# A nanobody against nicotinamide-nucleotide amidase, mutation by mutation

The target, a nicotinamide-nucleotide amidase from Actinomycetes (possibly one domain of it): MSAVYRGGVVVYATDLKAELAGVPEDLLAAVGPVHPDTAAALATGVRMRLGADYGLATTGVAGPDPQAGVSAGTVYVAAAGARSVQVRKLQLNGDRETIRRASVQAVLELGAALVAEELD

The starting nanobody: QVQLVESGGGLVQAGGSLRLSCAASGRTDSIITIGWFRQAQGKEREFVATIFARITLTYYTNSVKGRFTISRDDATNTVYLQMNSLKPEDTAIYYCAASVNIDYISVNNKRGYDYWGQGTQVTVSS

Structure prediction before any mutation:
């Protein structure tokens, strides 16, 4: 499960079963749920739909099996603010819980970095 | 390899409009974002606007919001920057930039862009 904080909505997503508020269906058809475009659209959509200052999102494959041609441990994390969106691709190891926990840590760190950048 | 060619710059009076074009060629299917940056004399290159190649997601620096509009024409692989209500402080060389990096996106950071055009001068007189 992914979580998005700080003036946003908590977006529930599983590895391949992403029912994503605000993400265009044509984007998901073209590139799938595990893609940097999808991660950027998720974070931006969460931010915009709830009128938040920042939106955070993760999307990836926690495993153990690959899904939709994407290997387990591949995760995109994204943070969106008023003037920018940032996305990072992660290659994580471990079981499903380890990958989920690392993804949450990474998206929180990305969000903190974006907040610091936008305050400058 | 991606090549970018800007056009549409020129001299315009304050309050006027210009439309910049950025024609992309080469491996254009690899492009994630196309953005505009500008550099006034004596200053660092700064972010203006960006658009994603596959989705209608755009970002603007605050000083141009409401005045500038970025758009794209997929048939011609061209991105446009419509600049309205121009001010003398908009005077700069405008650069088009493209990112192809699937591992890292930062739309307002020049270091997130892999390919750059040669620039087109925009001069706004009072």
């Amino acid at each position: 499960m992914s979580a998005v904080y700080r003036g946003g909505v908590v977006v529930y997503a599983t590895d391949l079963k992403a029912e994503l508020a605000g993400v265009p269906e044509d984007l998901l058809a073209a590139v799938g749920p595990v893609h940097p475009d999808t991660a950027a659209a998720l974070a931006t959509g969460v931010r915009m739909r709830l009128g938040a200052d920042y939106g955070l999102a993760t999307t990836g494959v926690a495993g153990p099996d690959p899904q939709a041609g994407v290997s387990a441990g591949t995760v995109y994390v994204a943070a969106a603010g008023a003037r920018s969106v940032q996305v990072r691709k992660l290659q994580l190891n471990g079981d499903r819980e380890t990958i989920r926990r690392a993804s949450v840590q990474a998206v929180l760190e990305l969000g903190a970095a974006l907040v610091a950048e936008e305050l400058d | 390899q991606v090549q970018l060619v800007e056009s549409g710059g020129g001299l315009v009076q304050a309050g006027g409009s210009l439309r910049l074009s950025c024609a992309a060629s080469g491996r254009t299917d690899s492009i994630i974002t196309i953005g505009w940056f500008r550099q006034a004399q004596g200053k660092e290159r700064e972010f203006v606007a960006t658009i994603f190649a596959r989705i209608t997601l755009t970002y603007y620096t605050n000083s141009v919001k409401g005045r500038f509009t970025i758009s794209r024409d997929d048939a011609t692989n061209t991105v446009y920057l419509q600049m309205n209500s121009l001010k003398p402080e908009d005077t700069a060389i405008y650069y088009c930039a493209a990112s192809v990096n699937i591992d890292y996106i930062s739309v307002n950071n020049k270091r997130g862009y892999d390919y750059w055009g040669q620039g087109t001068q925009v001069t706004v007189s009072s």

The site had a helical side, including target Leu27, Asp37, Ala40 and Thr44, and a strand running from Val85 to Lys89. The nanobody's CDR2 lay mainly against the helices, while its CDR3 paired with the strand through backbone hydrogen bonds. Numbering is sequential along each chain and follows no antibody scheme.

All structures and binding effects here were computed, not measured. Each step mutated the parent, meaning the best design up to that point.

## Step 1: arginine 54 to glutamate

With arginine 54 changed to glutamate, the nanobody was a weaker predicted hit than the parent. Arg54, in CDR2, had formed a salt bridge with target Asp37, whereas glutamate only grazed that residue. Putting one carboxylate near another probably turned attraction into repulsion. The arginine stayed.

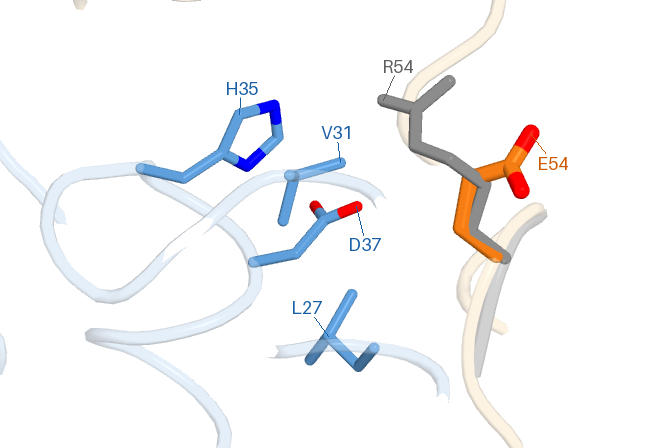
Arginine 54 to glutamate near target Leu27, Val31, His35 and Asp37, with the old side chain gray, the new one orange and target residues blue. In every panel, a dashed line is a polar contact in that particular model; the text goes by what most predictions agree on, which may be fewer bonds.

## Step 2: phenylalanine 52 to threonine, asparagine 108 to glutamine

The computed verdict on phenylalanine 52 to threonine with asparagine 108 to glutamine was strongly destabilizing for binding, and both were dropped. In the parent, Phe52 of CDR2 rested on target Ala40 and Val85, and Asn108 of CDR3 hydrogen-bonded to target Ser84. The mutant could not be placed reliably. Threonine may have left a hydrophobic gap, or glutamine may have been too long, but this step could not separate the two.

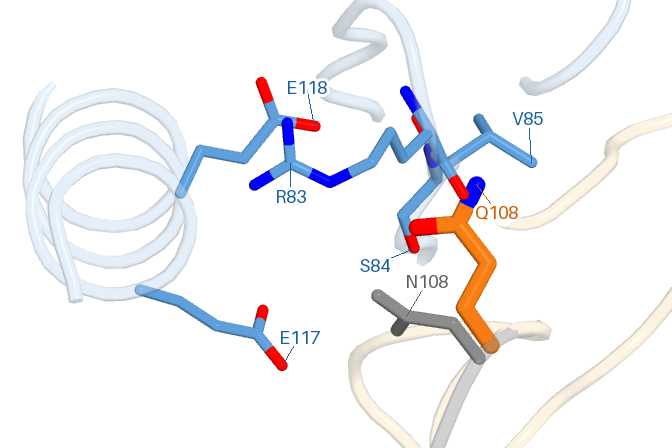
Asparagine 108 to glutamine, overlaid on the parent's pose near target Arg83, Ser84, Val85 and Glu117.

## Step 3: isoleucine 32 to leucine

Honestly, isoleucine 32 to leucine looked like an improvement in the prediction, and it became the parent. This CDR1 residue had only brushed target Asp37, and as leucine it also lightly touched His35 and Pro36. Elsewhere, binder Ile102 gained a backbone hydrogen bond to target Tyr76. With such faint direct contacts, the benefit may have come from letting the neighbouring CDR3 settle differently.

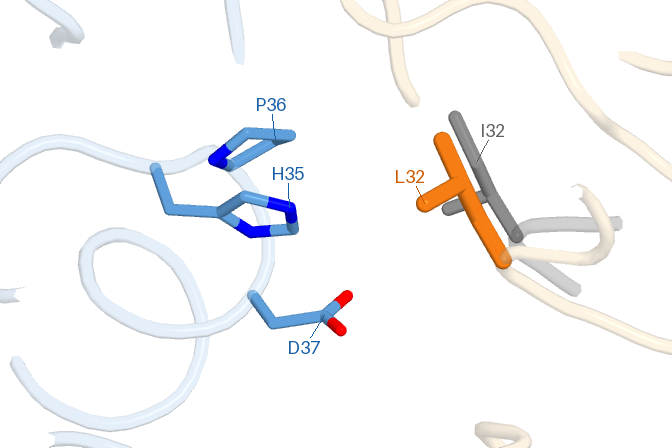
Isoleucine 32 to leucine beside target His35, Pro36 and Asp37.

## Step 4: valine 107 to isoleucine

Basically, valine 107 to isoleucine pushed predicted binding downward. Both versions of this CDR3 residue lay against target Ser84 and Val85 and made a backbone hydrogen bond with Val85. The losses were elsewhere: binder Ile55 came off target Asp37, Leu57 came off Ala40, and Asn108 lost its hydrogen bond to Ser84. My reading is that the extra carbon crowded a snug spot and shifted the nanobody. Valine was retained.

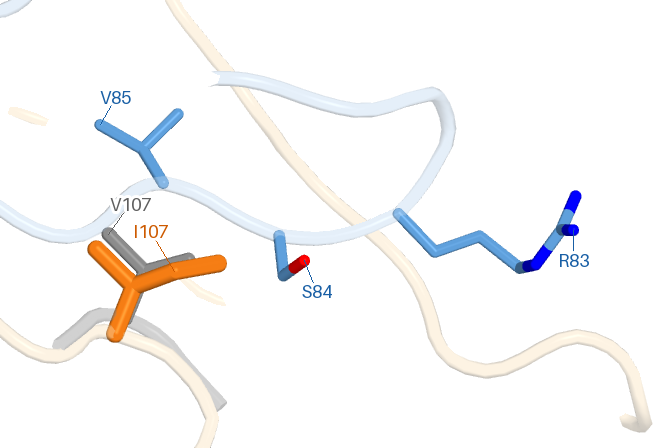
Valine 107 to isoleucine beside target Arg83, Ser84 and Val85.

## Step 5: isoleucine 105 to proline

Incorporating isoleucine 105 to proline was predicted to reduce affinity sharply, so it was discarded. Ile105, in CDR3, had touched target Pro36 and Val87 and paired with the Val87 backbone. No dependable complex emerged for the mutant. Proline has no amide hydrogen to donate and fits poorly within a paired strand, so it probably disrupted that pairing.

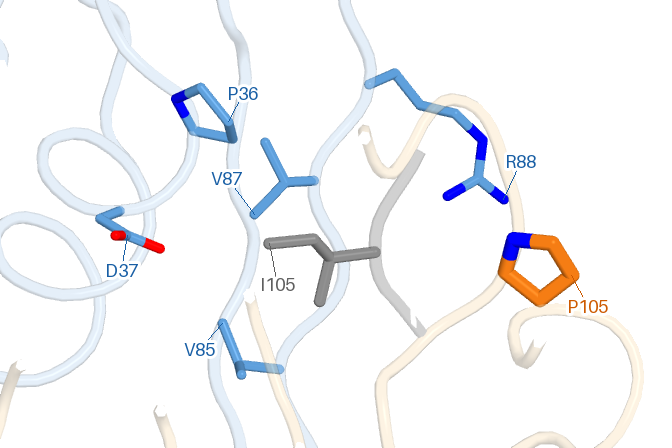
Isoleucine 105 to proline, overlaid on the parent's pose near target Pro36, Val85, Val87 and Arg88.

## Step 6: leucine 57 to histidine

Changing leucine 57 to histidine gave a weaker modelled hit than the parent and was not kept. Leu57, in CDR2, had covered target Ala40 and Thr44. Histidine held on to Thr44 but traded Ala40 for Ala41. Binder Arg54 moved closer against target Asp37, while Ile55 lost its contact there and Asn108 no longer nestled against Ser84. A flat, polar ring seems a poorer match than leucine for a helix face lined with methyl groups.

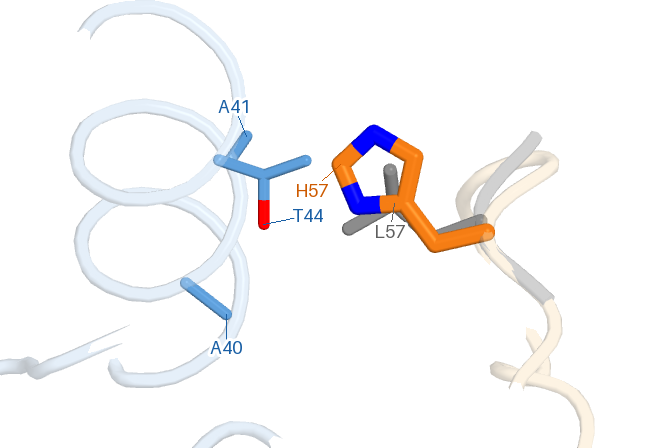
Leucine 57 to histidine against target Ala40, Ala41 and Thr44.

## Step 7: aspartate 103 to leucine, valine 107 to leucine

Aspartate 103 to leucine plus valine 107 to leucine, both in CDR3, came out as heavily destabilizing for predicted binding. Asp103 had held target Lys89 through a salt bridge and a backbone hydrogen bond, while Val107 paired with Val85. The mutant's position on the target was uncertain. It had lost a complementary charge and added bulk where isoleucine had already fared poorly, so either mutation could be responsible. Neither went forward.

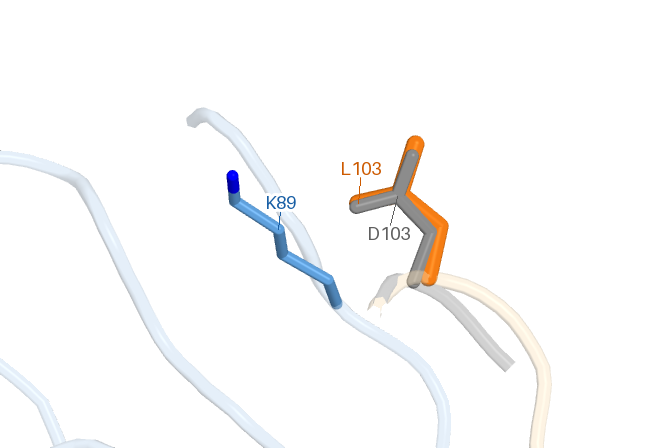
Aspartate 103 to leucine, overlaid on the parent's pose beside target Lys89.

## Step 8: isoleucine 102 to leucine

Isoleucine 102 to leucine honestly looked like a wash in the model, and the parent stood. At this CDR3 position, leucine preserved the contact with target Pro36 and the backbone hydrogen bond to Tyr76, and added His35. Binder Arg54 reached target Val31, but Ile55 slipped off Asp37. These small shifts may have cancelled out.

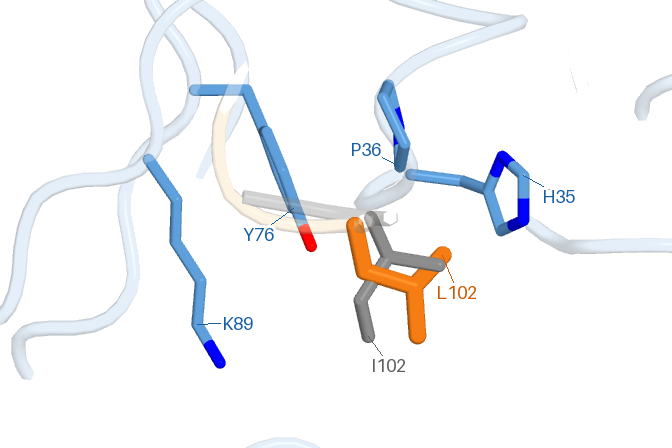
Isoleucine 102 to leucine among target His35, Pro36, Tyr76 and Lys89.

## Step 9: isoleucine 55 to proline, asparagine 108 to serine

Together, isoleucine 55 to proline and asparagine 108 to serine pushed computed binding upward, making this the new parent. Pro55 sat on target Leu27 and Asp37, as isoleucine had. Ser108 gave up asparagine's snug fit against target Ser84 but kept a hydrogen bond to it and added one to Glu117. Binder Arg54 also settled against target Val31 and Asp37, and Leu57 reached Ala41.

Proline may have steadied the CDR2 turn, and a small hydroxyl may have suited the polar spot by Ser84. Neither mutation was tried alone, so the credit belongs to the pair.

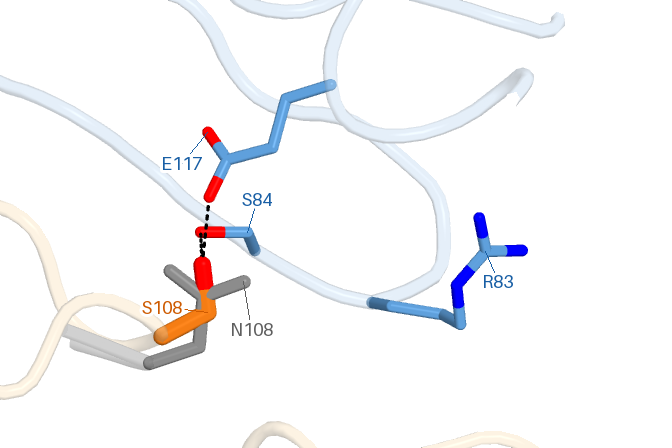
Asparagine 108 to serine near target Arg83, Ser84 and Glu117.

## Step 10: aspartate 103 to arginine

Incorporating aspartate 103 to arginine was expected to cut affinity severely, and aspartate stayed. The parent's salt bridge and backbone pairing with target Lys89 gave way to a complex that could not be modelled with confidence. A long, positive side chain facing a lysine probably brought repulsion on top of the lost attraction.

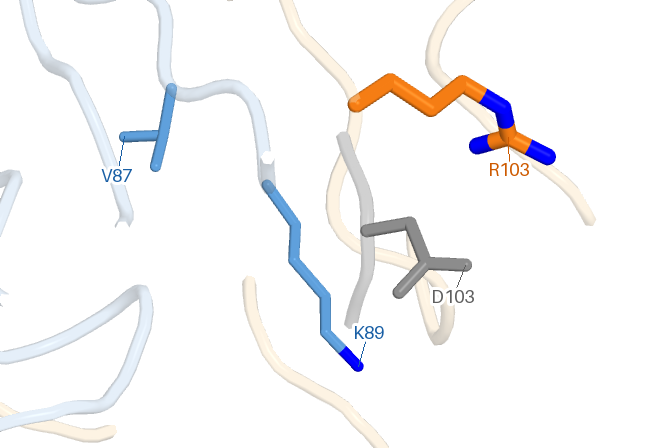
Aspartate 103 to arginine, overlaid on the parent's pose near target Val87 and Lys89.

## Step 11: arginine 54 to aspartate

The nanobody with arginine 54 changed to aspartate was a far weaker predicted hit than the parent and was set aside. Arginine had lain against target Val31 and Asp37, forming a salt bridge with the latter. Aspartate merely skimmed target Pro24, and binder Pro55 lost both Leu27 and Asp37. As with glutamate, like charges probably repelled, this time apparently pulling the neighbouring residue away too.

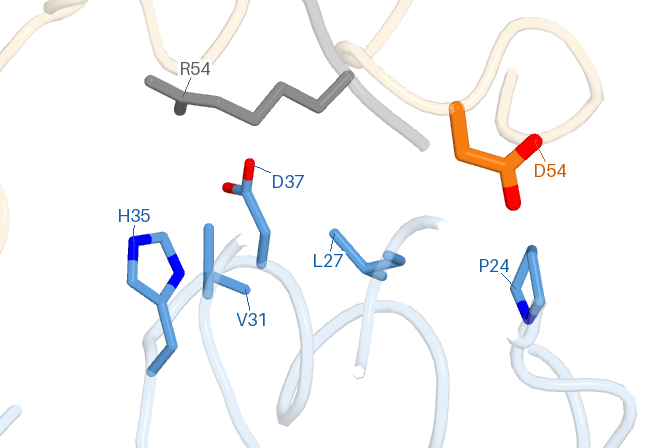
Arginine 54 to aspartate near target Pro24, Leu27, Val31 and Asp37.

## Step 12: isoleucine 102 to leucine, serine 106 to alanine

For isoleucine 102 to leucine with serine 106 to alanine, the modelled verdict was strongly destabilizing, and the parent was unchanged. Ile102 had contacted target Pro36 and Tyr76, while Ser106, also in CDR3, only grazed Val85 and Gln86. The mutant found no convincing placement.

Leucine 102 had been neutral in an earlier parent, which casts suspicion on alanine or on the combination. The serine hydroxyl might have supported the loop's shape, but its slight target contacts don't explain so large a drop.

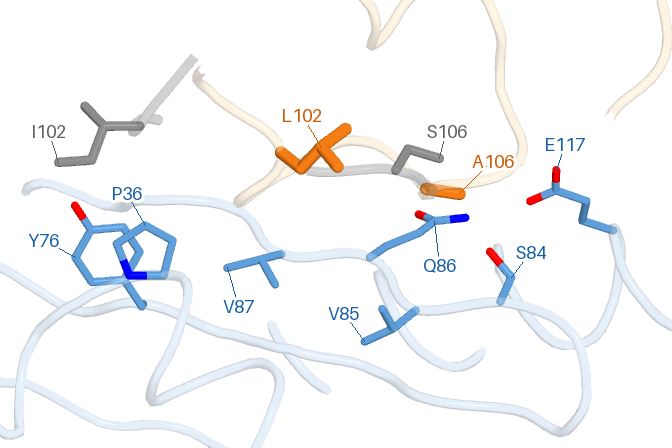
Isoleucine 102 to leucine and serine 106 to alanine, overlaid on the parent's pose near target Pro36, Tyr76, Val85 and Gln86.

## Step 13: tyrosine 59 to leucine

Tyrosine 59 to leucine looked like a big step backward in the prediction and was not adopted. Tyr59, in CDR2, had tied the two sides of the site together, hydrogen-bonding to target Thr44 while lying across Arg83, Ser84 and Val85. With leucine, the binding arrangement was unresolved. Leucine offers neither the hydroxyl nor the broad ring, and both losses may have mattered.

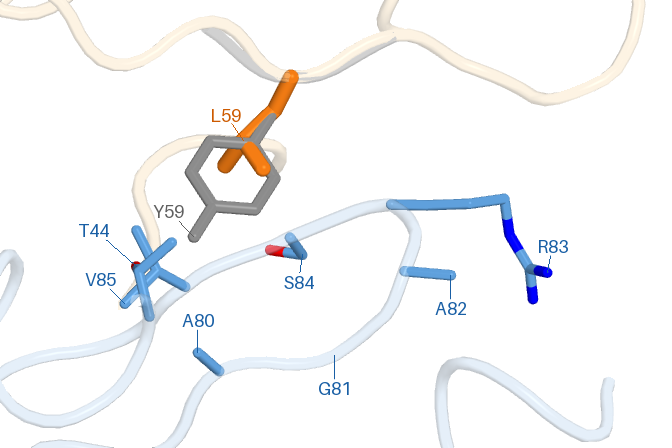
Tyrosine 59 to leucine, overlaid on the parent's pose near target Thr44, Arg83, Ser84 and Val85.

## Step 14: phenylalanine 52 to proline, aspartate 103 to glutamate

Phenylalanine 52 to proline with aspartate 103 to glutamate drove predicted binding steeply downward, so both were left behind. The parent had Phe52 on target Ala40 and Val85, and Asp103 on Lys89, but the mutant gave no trustworthy structure for comparison. Proline removed the aromatic ring and could have distorted the backbone, while glutamate kept the charge but lengthened its reach. Proline seems the likelier culprit, though nothing isolated it.

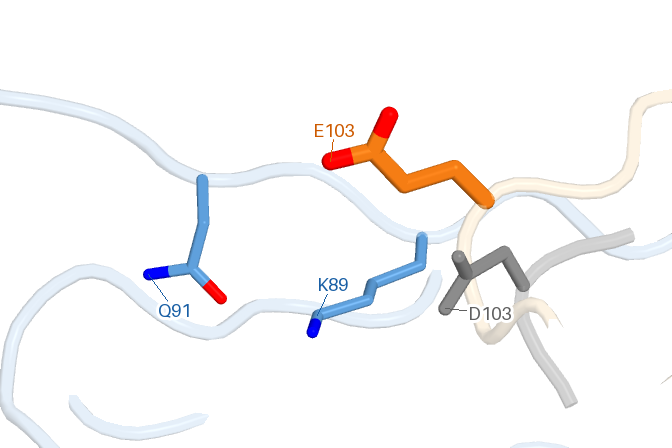
Aspartate 103 to glutamate near target Lys89 and Gln91.

## Step 15: isoleucine 102 to glutamate, serine 106 to asparagine

Incorporating isoleucine 102 to glutamate and serine 106 to asparagine was predicted to boost affinity, and both were kept. Glu102 still leaned on target Pro36, though the backbone hydrogen bond to Tyr76 disappeared. Where serine had made only glancing contact, Asn106 fitted against target Gln86 and hydrogen-bonded to Glu117. Meanwhile, binder Ser108 lost its own bond to Glu117, and Asp103 lost its salt bridge to Lys89.

The longer reach of asparagine's amide is a plausible source of the gain, but the two mutations were not separated. The result also suggests that the Lys89 salt bridge was dispensable in this setting.

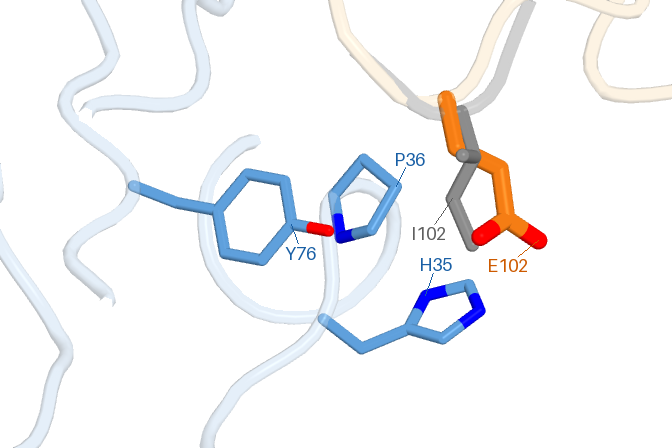
Isoleucine 102 to glutamate near target His35, Pro36 and Tyr76.

## The resulting design

The best design overall, from step 15: QVQLVESGGGLVQAGGSLRLSCAASGRTDSILTIGWFRQAQGKEREFVATIFARPTLTYYTNSVKGRFTISRDDATNTVYLQMNSLKPEDTAIYYCAASVNEDYINVSNKRGYDYWGQGTQVTVSS

It carried Leu32, Pro55, Glu102, Asn106 and Ser108. Its predicted binding was far better than that of the starting nanobody, and its interface was modelled with confidence.

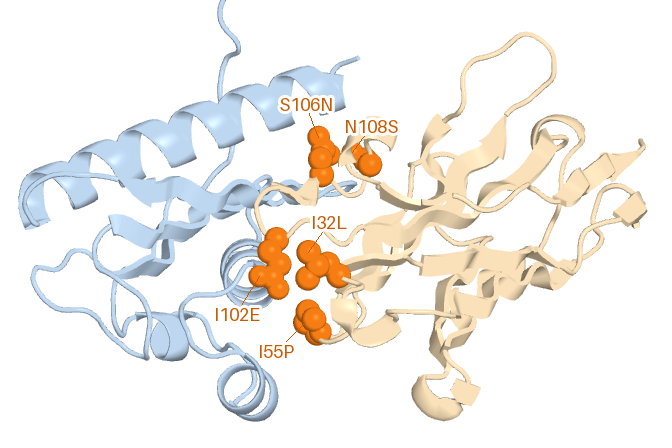
The whole final complex, with the target pale blue, the binder pale orange and side chains that differ from the start as orange spheres.

## What this target wants from a binder

In CDR2, the predictions favor arginine at 54 facing target Asp37, leucine at 57 on the Ala40 helix face, and tyrosine at 59 spanning Thr44 and the Arg83 to Val85 stretch. Phe52, on target Ala40 and Val85, looks worth keeping, although it was only replaced in double mutants.

In CDR3, they favor backbone pairing of binder Asp103, Ile105 and Val107 with target Lys89, Val87 and Val85, along with polar side chains at 106 and 108 that reach Glu117 and Ser84. Leucine at 32 helped on its own, whereas Pro55 with Ser108, and Glu102 with Asn106, were supported only as pairs.

The predictions argue against an acid at 54, histidine at 57, leucine at 59, a positive charge at 103, proline at 105 and extra bulk at 107.